# Edits to a minibinder against a zinc- or iron-chelating domain protein

The target is a zinc- or iron-chelating domain protein from Candidatus Micrarchaeota, possibly a single domain of it.

Target sequence: MGSCLQSGKCCTSFGVCVTPFDLLRISKAIGLKPEDIVQFIPEPPNRERTEPAVIVDTGKFLMVLKWKKELICMFYSGSGCNIYEDRPMLCRTYPFCLKNGKFSEMKSRVCPSSWIPEAMEKKQYLADLKQYEKEVMAYRLMVEKWNGKGGGSFIGFLKYSIKEAKKLSKLF

Starting binder sequence: NFDKEYYKKEFKKLRKGARKGDETARRQFFKLAEKLLREVFGPDFELSEDYFDDLQKNNEFDKFIDFFDSLLN

The two are predicted to dock like this:
């Protein structure tokens, strides 16, 4: 038993936070514009998420994949993910994380509890987790700059963050 | 467009102390990081004291260091 079972639990249980690096990859793979695949939802009181809140107009928001119904990811087909090979890094790595640089599991998870990645798959999860942490840190710095200037509009942030992600991708 | 070798050299001086949690080394690392980020994001970029405190409180300074290591290497 190896990989994600595509149970749909994470696709239907919470908003899937994304970075502009995720949006670049998904947009390229499926030909949709970033504004057609994301939405901004009010920041929940829970601080366990790694992605930062963005100041937009009068509040703080998280950038997440659009839903076709509340909490149901637009890409969930009922039997799996329509963009499985191009999933956001959160989806590629969930429910795993890096704790002090070591492979670990998140404290709270919705995935079926009976699967554990095999050695070769763990190597891939570790690589993806390192990529995820790098992209999230870059995104946090982008948001620090944006919020430090007092924020702006949803579309303004989207354009700004995509531009910065393209620039930073050349450095990675 | 920044002097990659300059920053690699300067960050190397601070890396061990910063990973050990030495406050002086971490503050110097944070200042150097801000300087580099101004070259990346523009001259008006600033890192706040609150951001520094959050990295410390959340045990995320090592991730901050790792980011600059990946950017420069």

Every structure and every effect on binding described here comes from computation, not from experiment.

## L37E and L71E

The first candidate, carrying L37E and L71E, greatly underperforms the starting design in silico. Binder Leu37, in helix 2, originally rests against target Leu141, while binder Leu71, in helix 4, meets target Leu171 and Phe172. With both glutamates, no reliable complex emerges. Burying charge against these nonpolar side chains is probably costly, though the two effects cannot be separated. The starting sequence remains the working design.

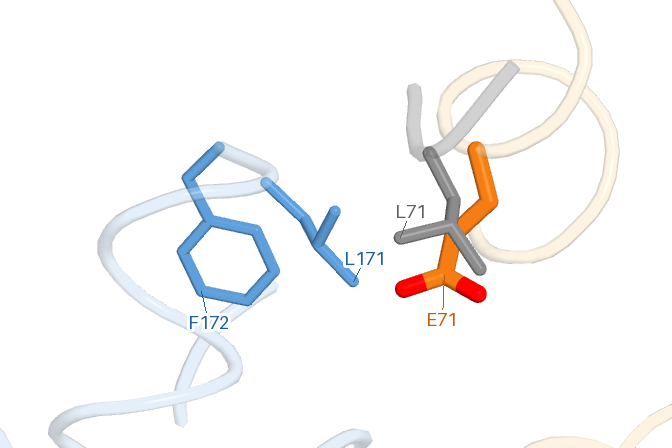
L71E beside target Leu171 and Phe172, with the old side chain gray, the new one orange and target residues blue, as in all close-ups. Throughout, dashed lines are the polar contacts of just the one model drawn; the description keeps to bonds found in a majority of the models.

## L71I

With L71I alone, predicted affinity is about unchanged. Isoleucine keeps the contact with target Phe172 but loses that with Leu171. The position seems to tolerate a different shape of hydrophobic side chain, but the edit is not adopted.

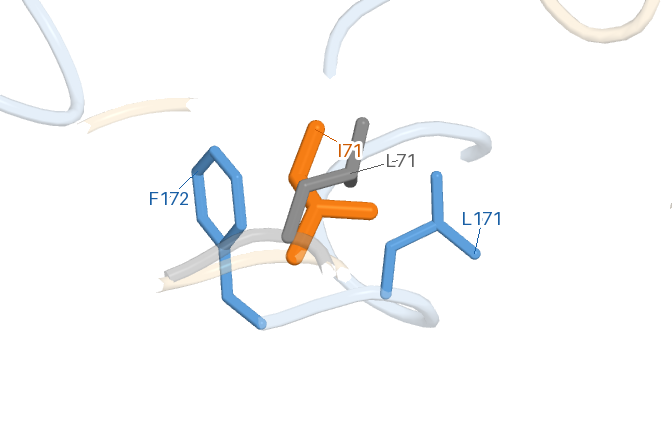
L71I with target Leu171 and Phe172.

## V40K

V40K makes the binder far less likely to bind, by the model. Binder Val40, in helix 2, lies against target Leu171 and forms a backbone hydrogen bond to Lys167. The lysine variant cannot be placed with confidence, perhaps because a long, charged side chain suits neither the leucine nor the nearby positive charge. Valine stays.

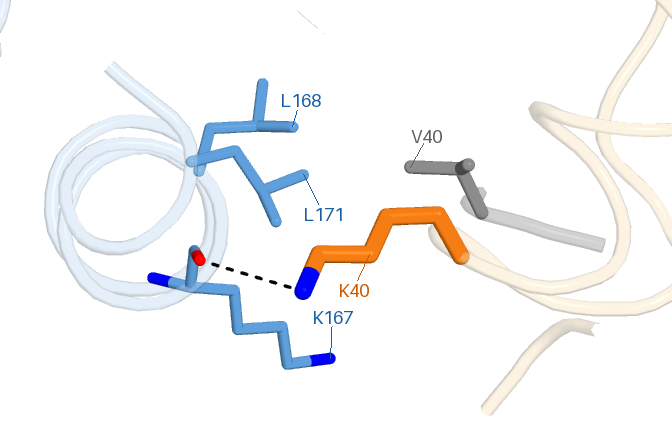
V40K with target Lys167, Leu168 and Leu171.

## S48K

The calculation neither favors nor disfavors S48K. In a binder loop, Ser48 hydrogen-bonds to target Glu144; lysine only grazes Glu144 and Gly148, and binder Asp50 now approaches the like-charged Glu144. The serine's hydrogen bond appears dispensable, but the working design is left unchanged.

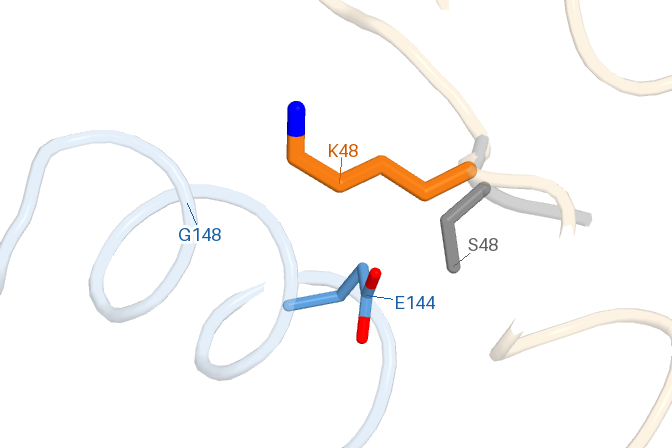
S48K with target Glu144 and Gly148.

## E60R and K63I

Predicted affinity is lower for the candidate combining E60R and K63I. These edits remove salt bridges from binder helix 4: Glu60 to target Arg140, and Lys63 to target Glu133. Ile63 still touches Glu133 and adds Met137, whereas Arg60 puts positive charge beside Arg140. Repulsion is a plausible cause, although neither edit is isolated here. Both are discarded.

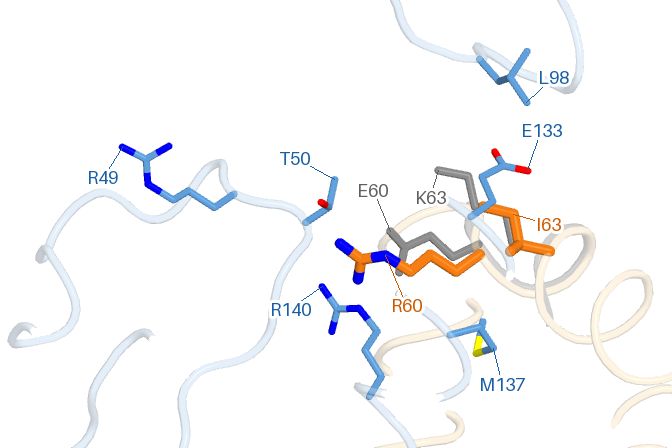
E60R and K63I, with target residues including Glu133, Met137 and Arg140.

## L47A and L71I

Together, L47A and L71I are disfavored by the calculation. Binder loop residue Leu47 brushes target Leu141 and Glu144, and alanine retains only the latter contact. Ile71 again reaches Phe172 without Leu171. New contacts, from binder Val40 to target Leu168 and a salt bridge from binder Asp44 to target Lys149, do not compensate. Since L71I alone is neutral, L47A is the likelier cause, possibly through lost support for the loop. Neither is kept.

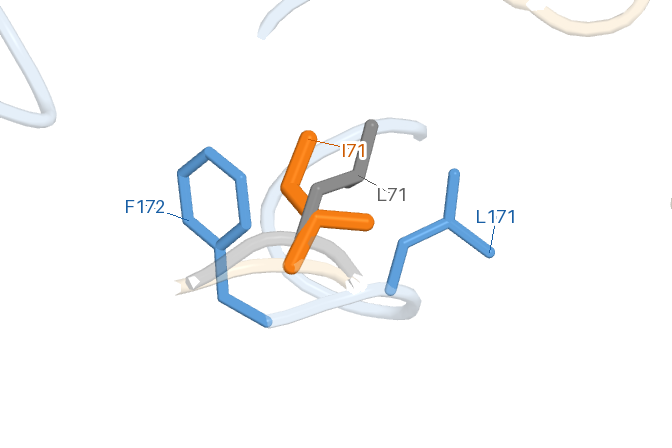
L71I with target Leu171 and Phe172.

## F45L

The F45L candidate underperforms in silico. Binder Phe45, in the loop after helix 2, leans on target Lys145. Leucine does too, and binder Asp44 gains a salt bridge to target Lys149, so the contacts alone do not explain the decline. A broad ring may cover the lysine's hydrocarbon stem better. Phe45 is retained.

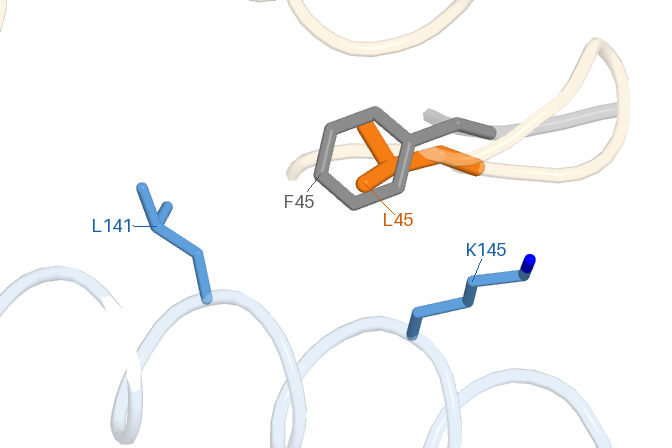
F45L with target Leu141 and Lys145.

## F67L

Predicted affinity is much lower with F67L. From binder helix 4, Phe67 reaches target Lys134, Met137, Ala138, Leu141 and Phe172, and its replacement leaves the binding arrangement uncertain. Leucine is hydrophobic too, so the ring's size and shape probably matter in filling this site. The edit is rejected.

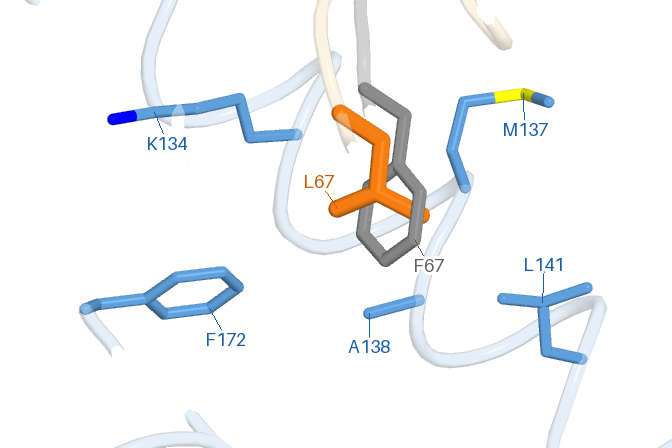
F67L amid target Lys134, Met137, Ala138, Leu141 and Phe172.

## E60V

By the model, the E60V candidate is less likely to bind. Valine gives up the salt bridge to target Arg140 and makes no lasting contact in its place. This single edit suggests that the charge pair contributes even when no repulsion is introduced, and Glu60 stays.

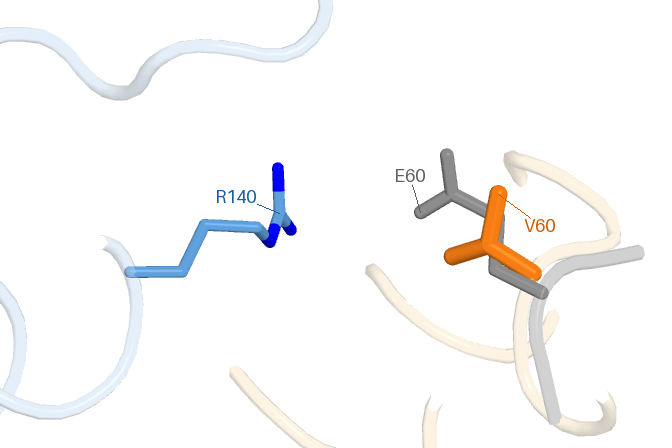
E60V near target Arg140.

## V40E

The calculation strongly disfavors V40E. The backbone hydrogen bond to target Lys167 survives, but the contact with Leu171 disappears. Because both charges fare badly at binder position 40, the need is probably for a nonpolar side chain against Leu171, which charge complementarity with Lys167 cannot replace. Val40 is kept.

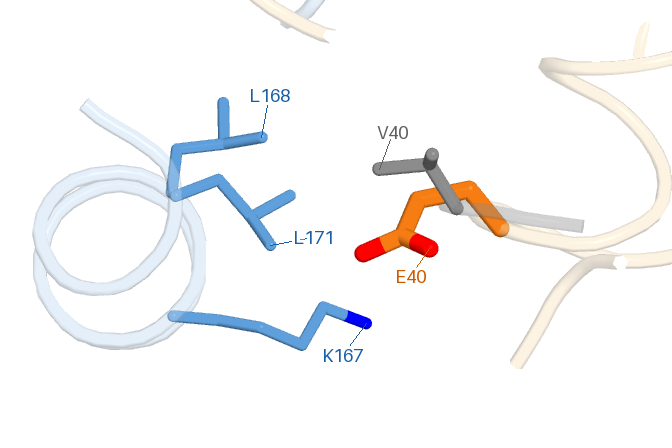
V40E with target Lys167, Leu168 and Leu171.

## K4R and E46K

With K4R and E46K, the candidate outperforms the working design in silico. Binder Lys4, in helix 1, has no consistent target contact, whereas arginine just reaches target Leu171. Binder loop position 46 remains at the fringe of target Glu144, where exchanging negative for positive charge may relieve repulsion. The contacts are faint, and neither edit can be credited individually. Both enter the working design.

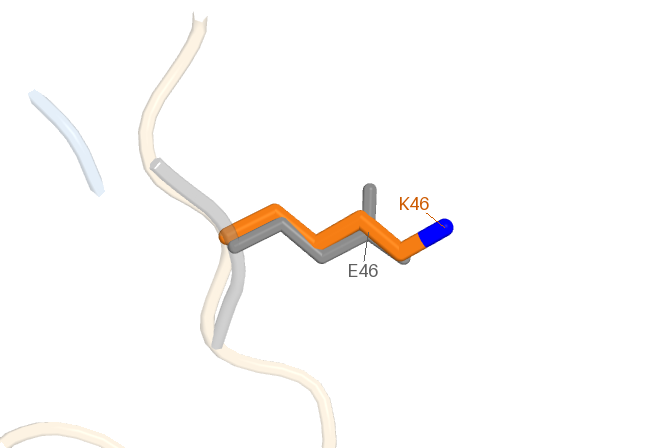
E46K, with no target residue close enough to be drawn.

## L37W and E60Q

Pairing L37W with E60Q leaves the binder much less likely to bind, by the model, and no dependable complex is obtained. Tryptophan may be too bulky where binder Leu37 meets target Leu141, while glutamine lacks the charge that pairs with target Arg140. Their shares of the loss are unknown, and both are dropped.

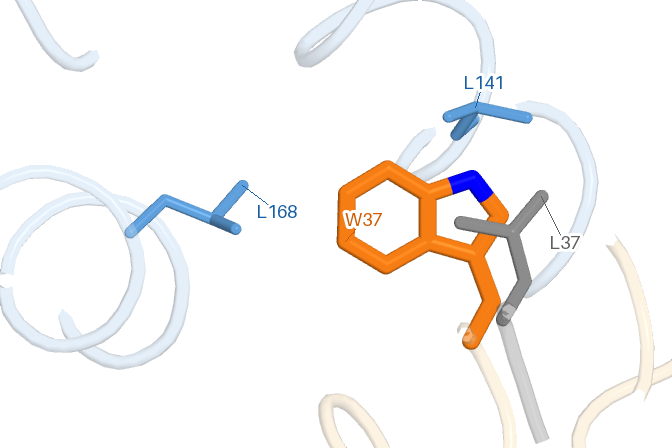
L37W with target Leu141 and Leu168.

## E60D

E60D performs on a par with the working design in silico. Although shorter, aspartate preserves the salt bridge to target Arg140. Alongside the valine result, this implies that negative charge matters more than exact length at binder position 60. Glutamate remains in place.

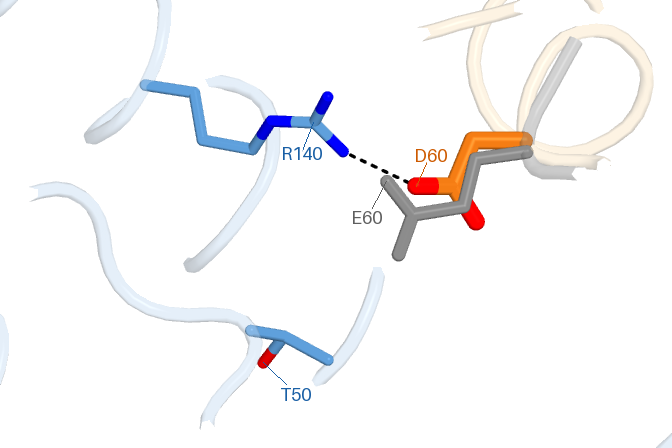
E60D with target Thr50 and Arg140.

## F45D

For F45D, predicted affinity is far lower. Aspartate could in principle pair with target Lys145, yet the model finds no convincing placement for the binder. The order of phenylalanine, then leucine, then aspartate suggests that this position depends on nonpolar surface against the lysine's stem. The edit is not carried forward.

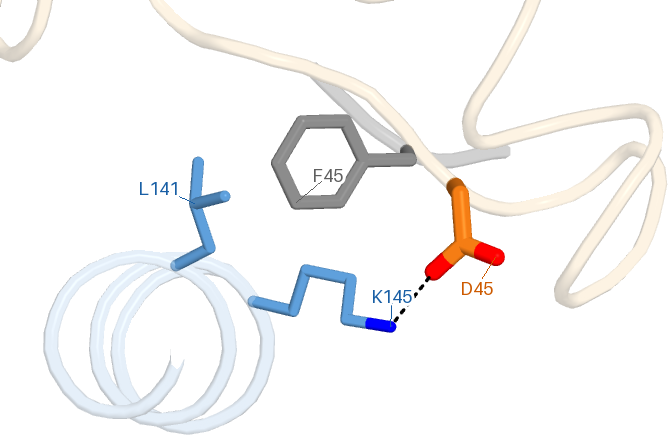
F45D with target Leu141 and Lys145.

## K46T and S70K

The candidate bearing K46T and S70K is heavily disfavored by the calculation. Binder Thr46 skims target Glu144 as lysine does, and binder position 70, in helix 4, touches target Lys134 before and after. These similar contacts leave the large drop unexplained. Losing a positive charge near Glu144 and adding one beside Lys134 could each contribute. The working design keeps Lys46 and Ser70.

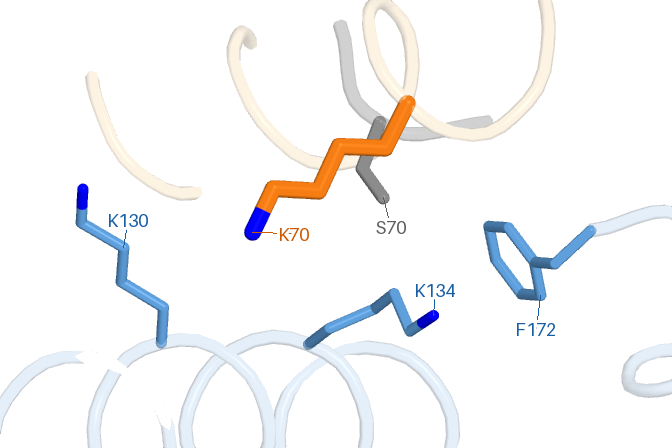
S70K with target Lys130, Lys134 and Phe172.

## F41W and K46L

F41W with K46L underperforms in silico. Binder Phe41, in helix 2, nestles among target Leu141, Met142, Lys145, Glu164 and Leu168. Tryptophan gains a hydrogen bond to Glu164 but loses the Leu168 contact and the backbone hydrogen bond to Lys145; the bond from binder Val40 to target Lys167 also goes. The larger ring may displace this end of the helix, although Leu46, still marginally touching target Glu144, also removes a potentially useful charge. Neither edit is adopted.

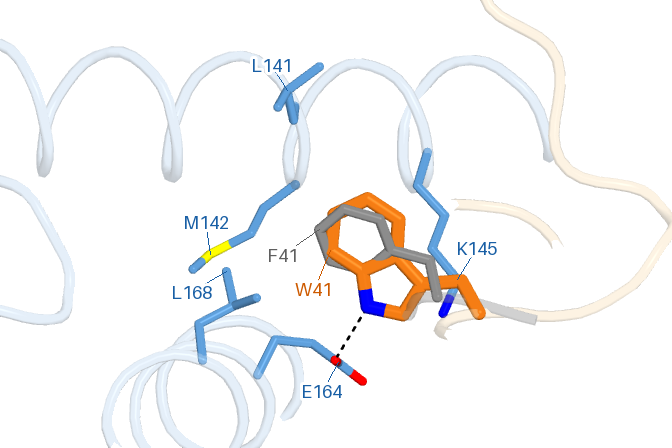
F41W among target Leu141, Met142, Lys145, Glu164 and Leu168.

## K63M

K63M makes the binder more likely to bind, by the model. Methionine surrenders the salt bridge to target Glu133 but still lies against that residue and extends to Val136 and Met137. The added hydrophobic contact apparently outweighs the charge pair. This also hints that E60R harmed the earlier K63I candidate, although isoleucine, which did not reach Val136, is untested alone. Met63 joins the working design.

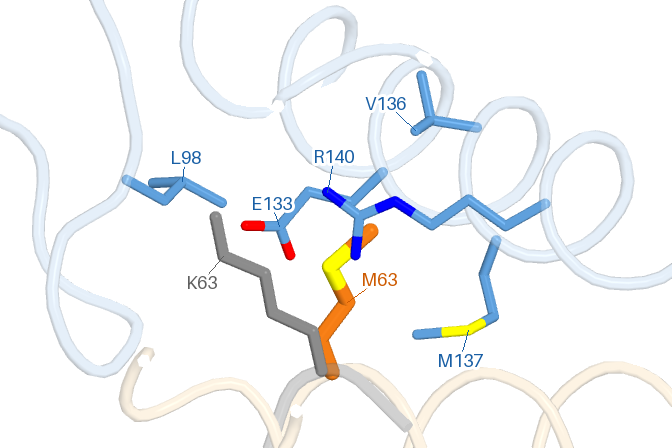
K63M, with target residues including Glu133, Val136 and Met137.

## D62G

Predicted affinity holds roughly steady with D62G. Neither aspartate nor glycine at this position in binder helix 4 maintains contact with the target, consistent with a site outside the interface. Glycine generally destabilizes helices, but no cost is evident here. Asp62 is retained.

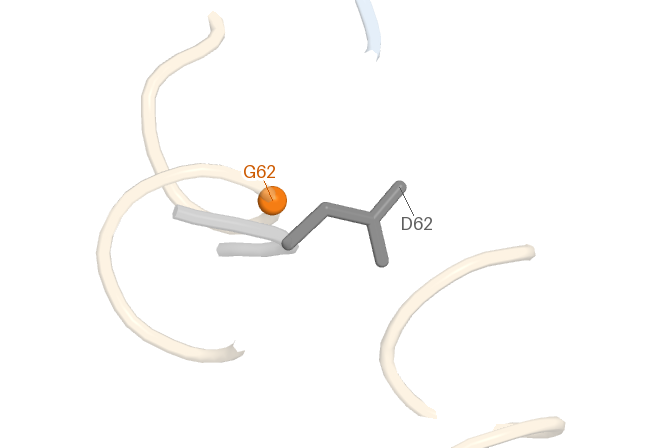
D62G, with no target residue near enough to be shown.

## The final design

The best design carries K4R, E46K and K63M, and far outperforms the starting design in silico. Its interface is predicted with confidence and includes a hydrogen bond from binder Arg4 to the backbone of target Leu171.

Final binder sequence: NFDREYYKKEFKKLRKGARKGDETARRQFFKLAEKLLREVFGPDFKLSEDYFDDLQKNNEFDMFIDFFDSLLN

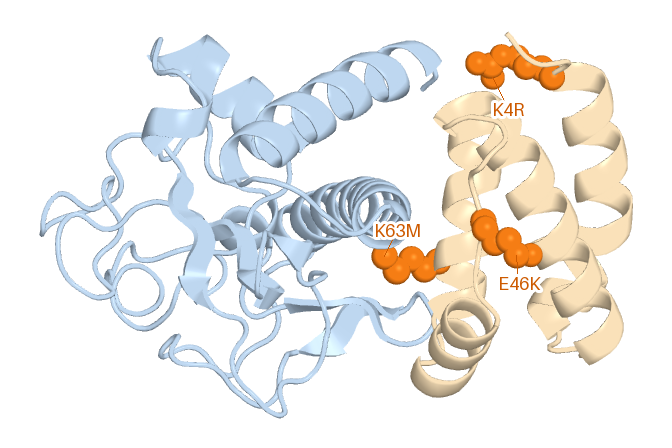
The whole final complex, with the target pale blue, the binder pale orange and side chains that differ from the start as orange spheres.

## What the predictions favor

The predictions favor nonpolar coverage of the target's helical surface around Met137, Leu141, Leu168 and Leu171, together with the adjoining Phe172. Binder Phe67 and Phe45 do better than leucine replacements, and Phe41 makes broad contact, with no advantage seen in the candidate containing tryptophan. Position 40 suits valine, and position 71 accepts leucine or isoleucine. Leu37 and Leu47 appear worth keeping, although their evidence comes from paired edits.

Around this core, the calculation prefers an acidic residue at binder position 60, facing target Arg140, and methionine at 63, reaching target Val136 and Met137. Arg4 and Lys46 are favored as a pair, while positions 48 and 62 tolerate the substitutions tried.

The clearest things to avoid are charge at binder positions 40 and 45, a smaller side chain at 67, and loss of the acid at 60. Paired edits also caution against acids at 37 and 71, added bulk at 37, and lysine at 70. A nearby target lysine is not sufficient reason to introduce an acid: beside both Lys145 and Lys167, the predictions favor the nonpolar residue.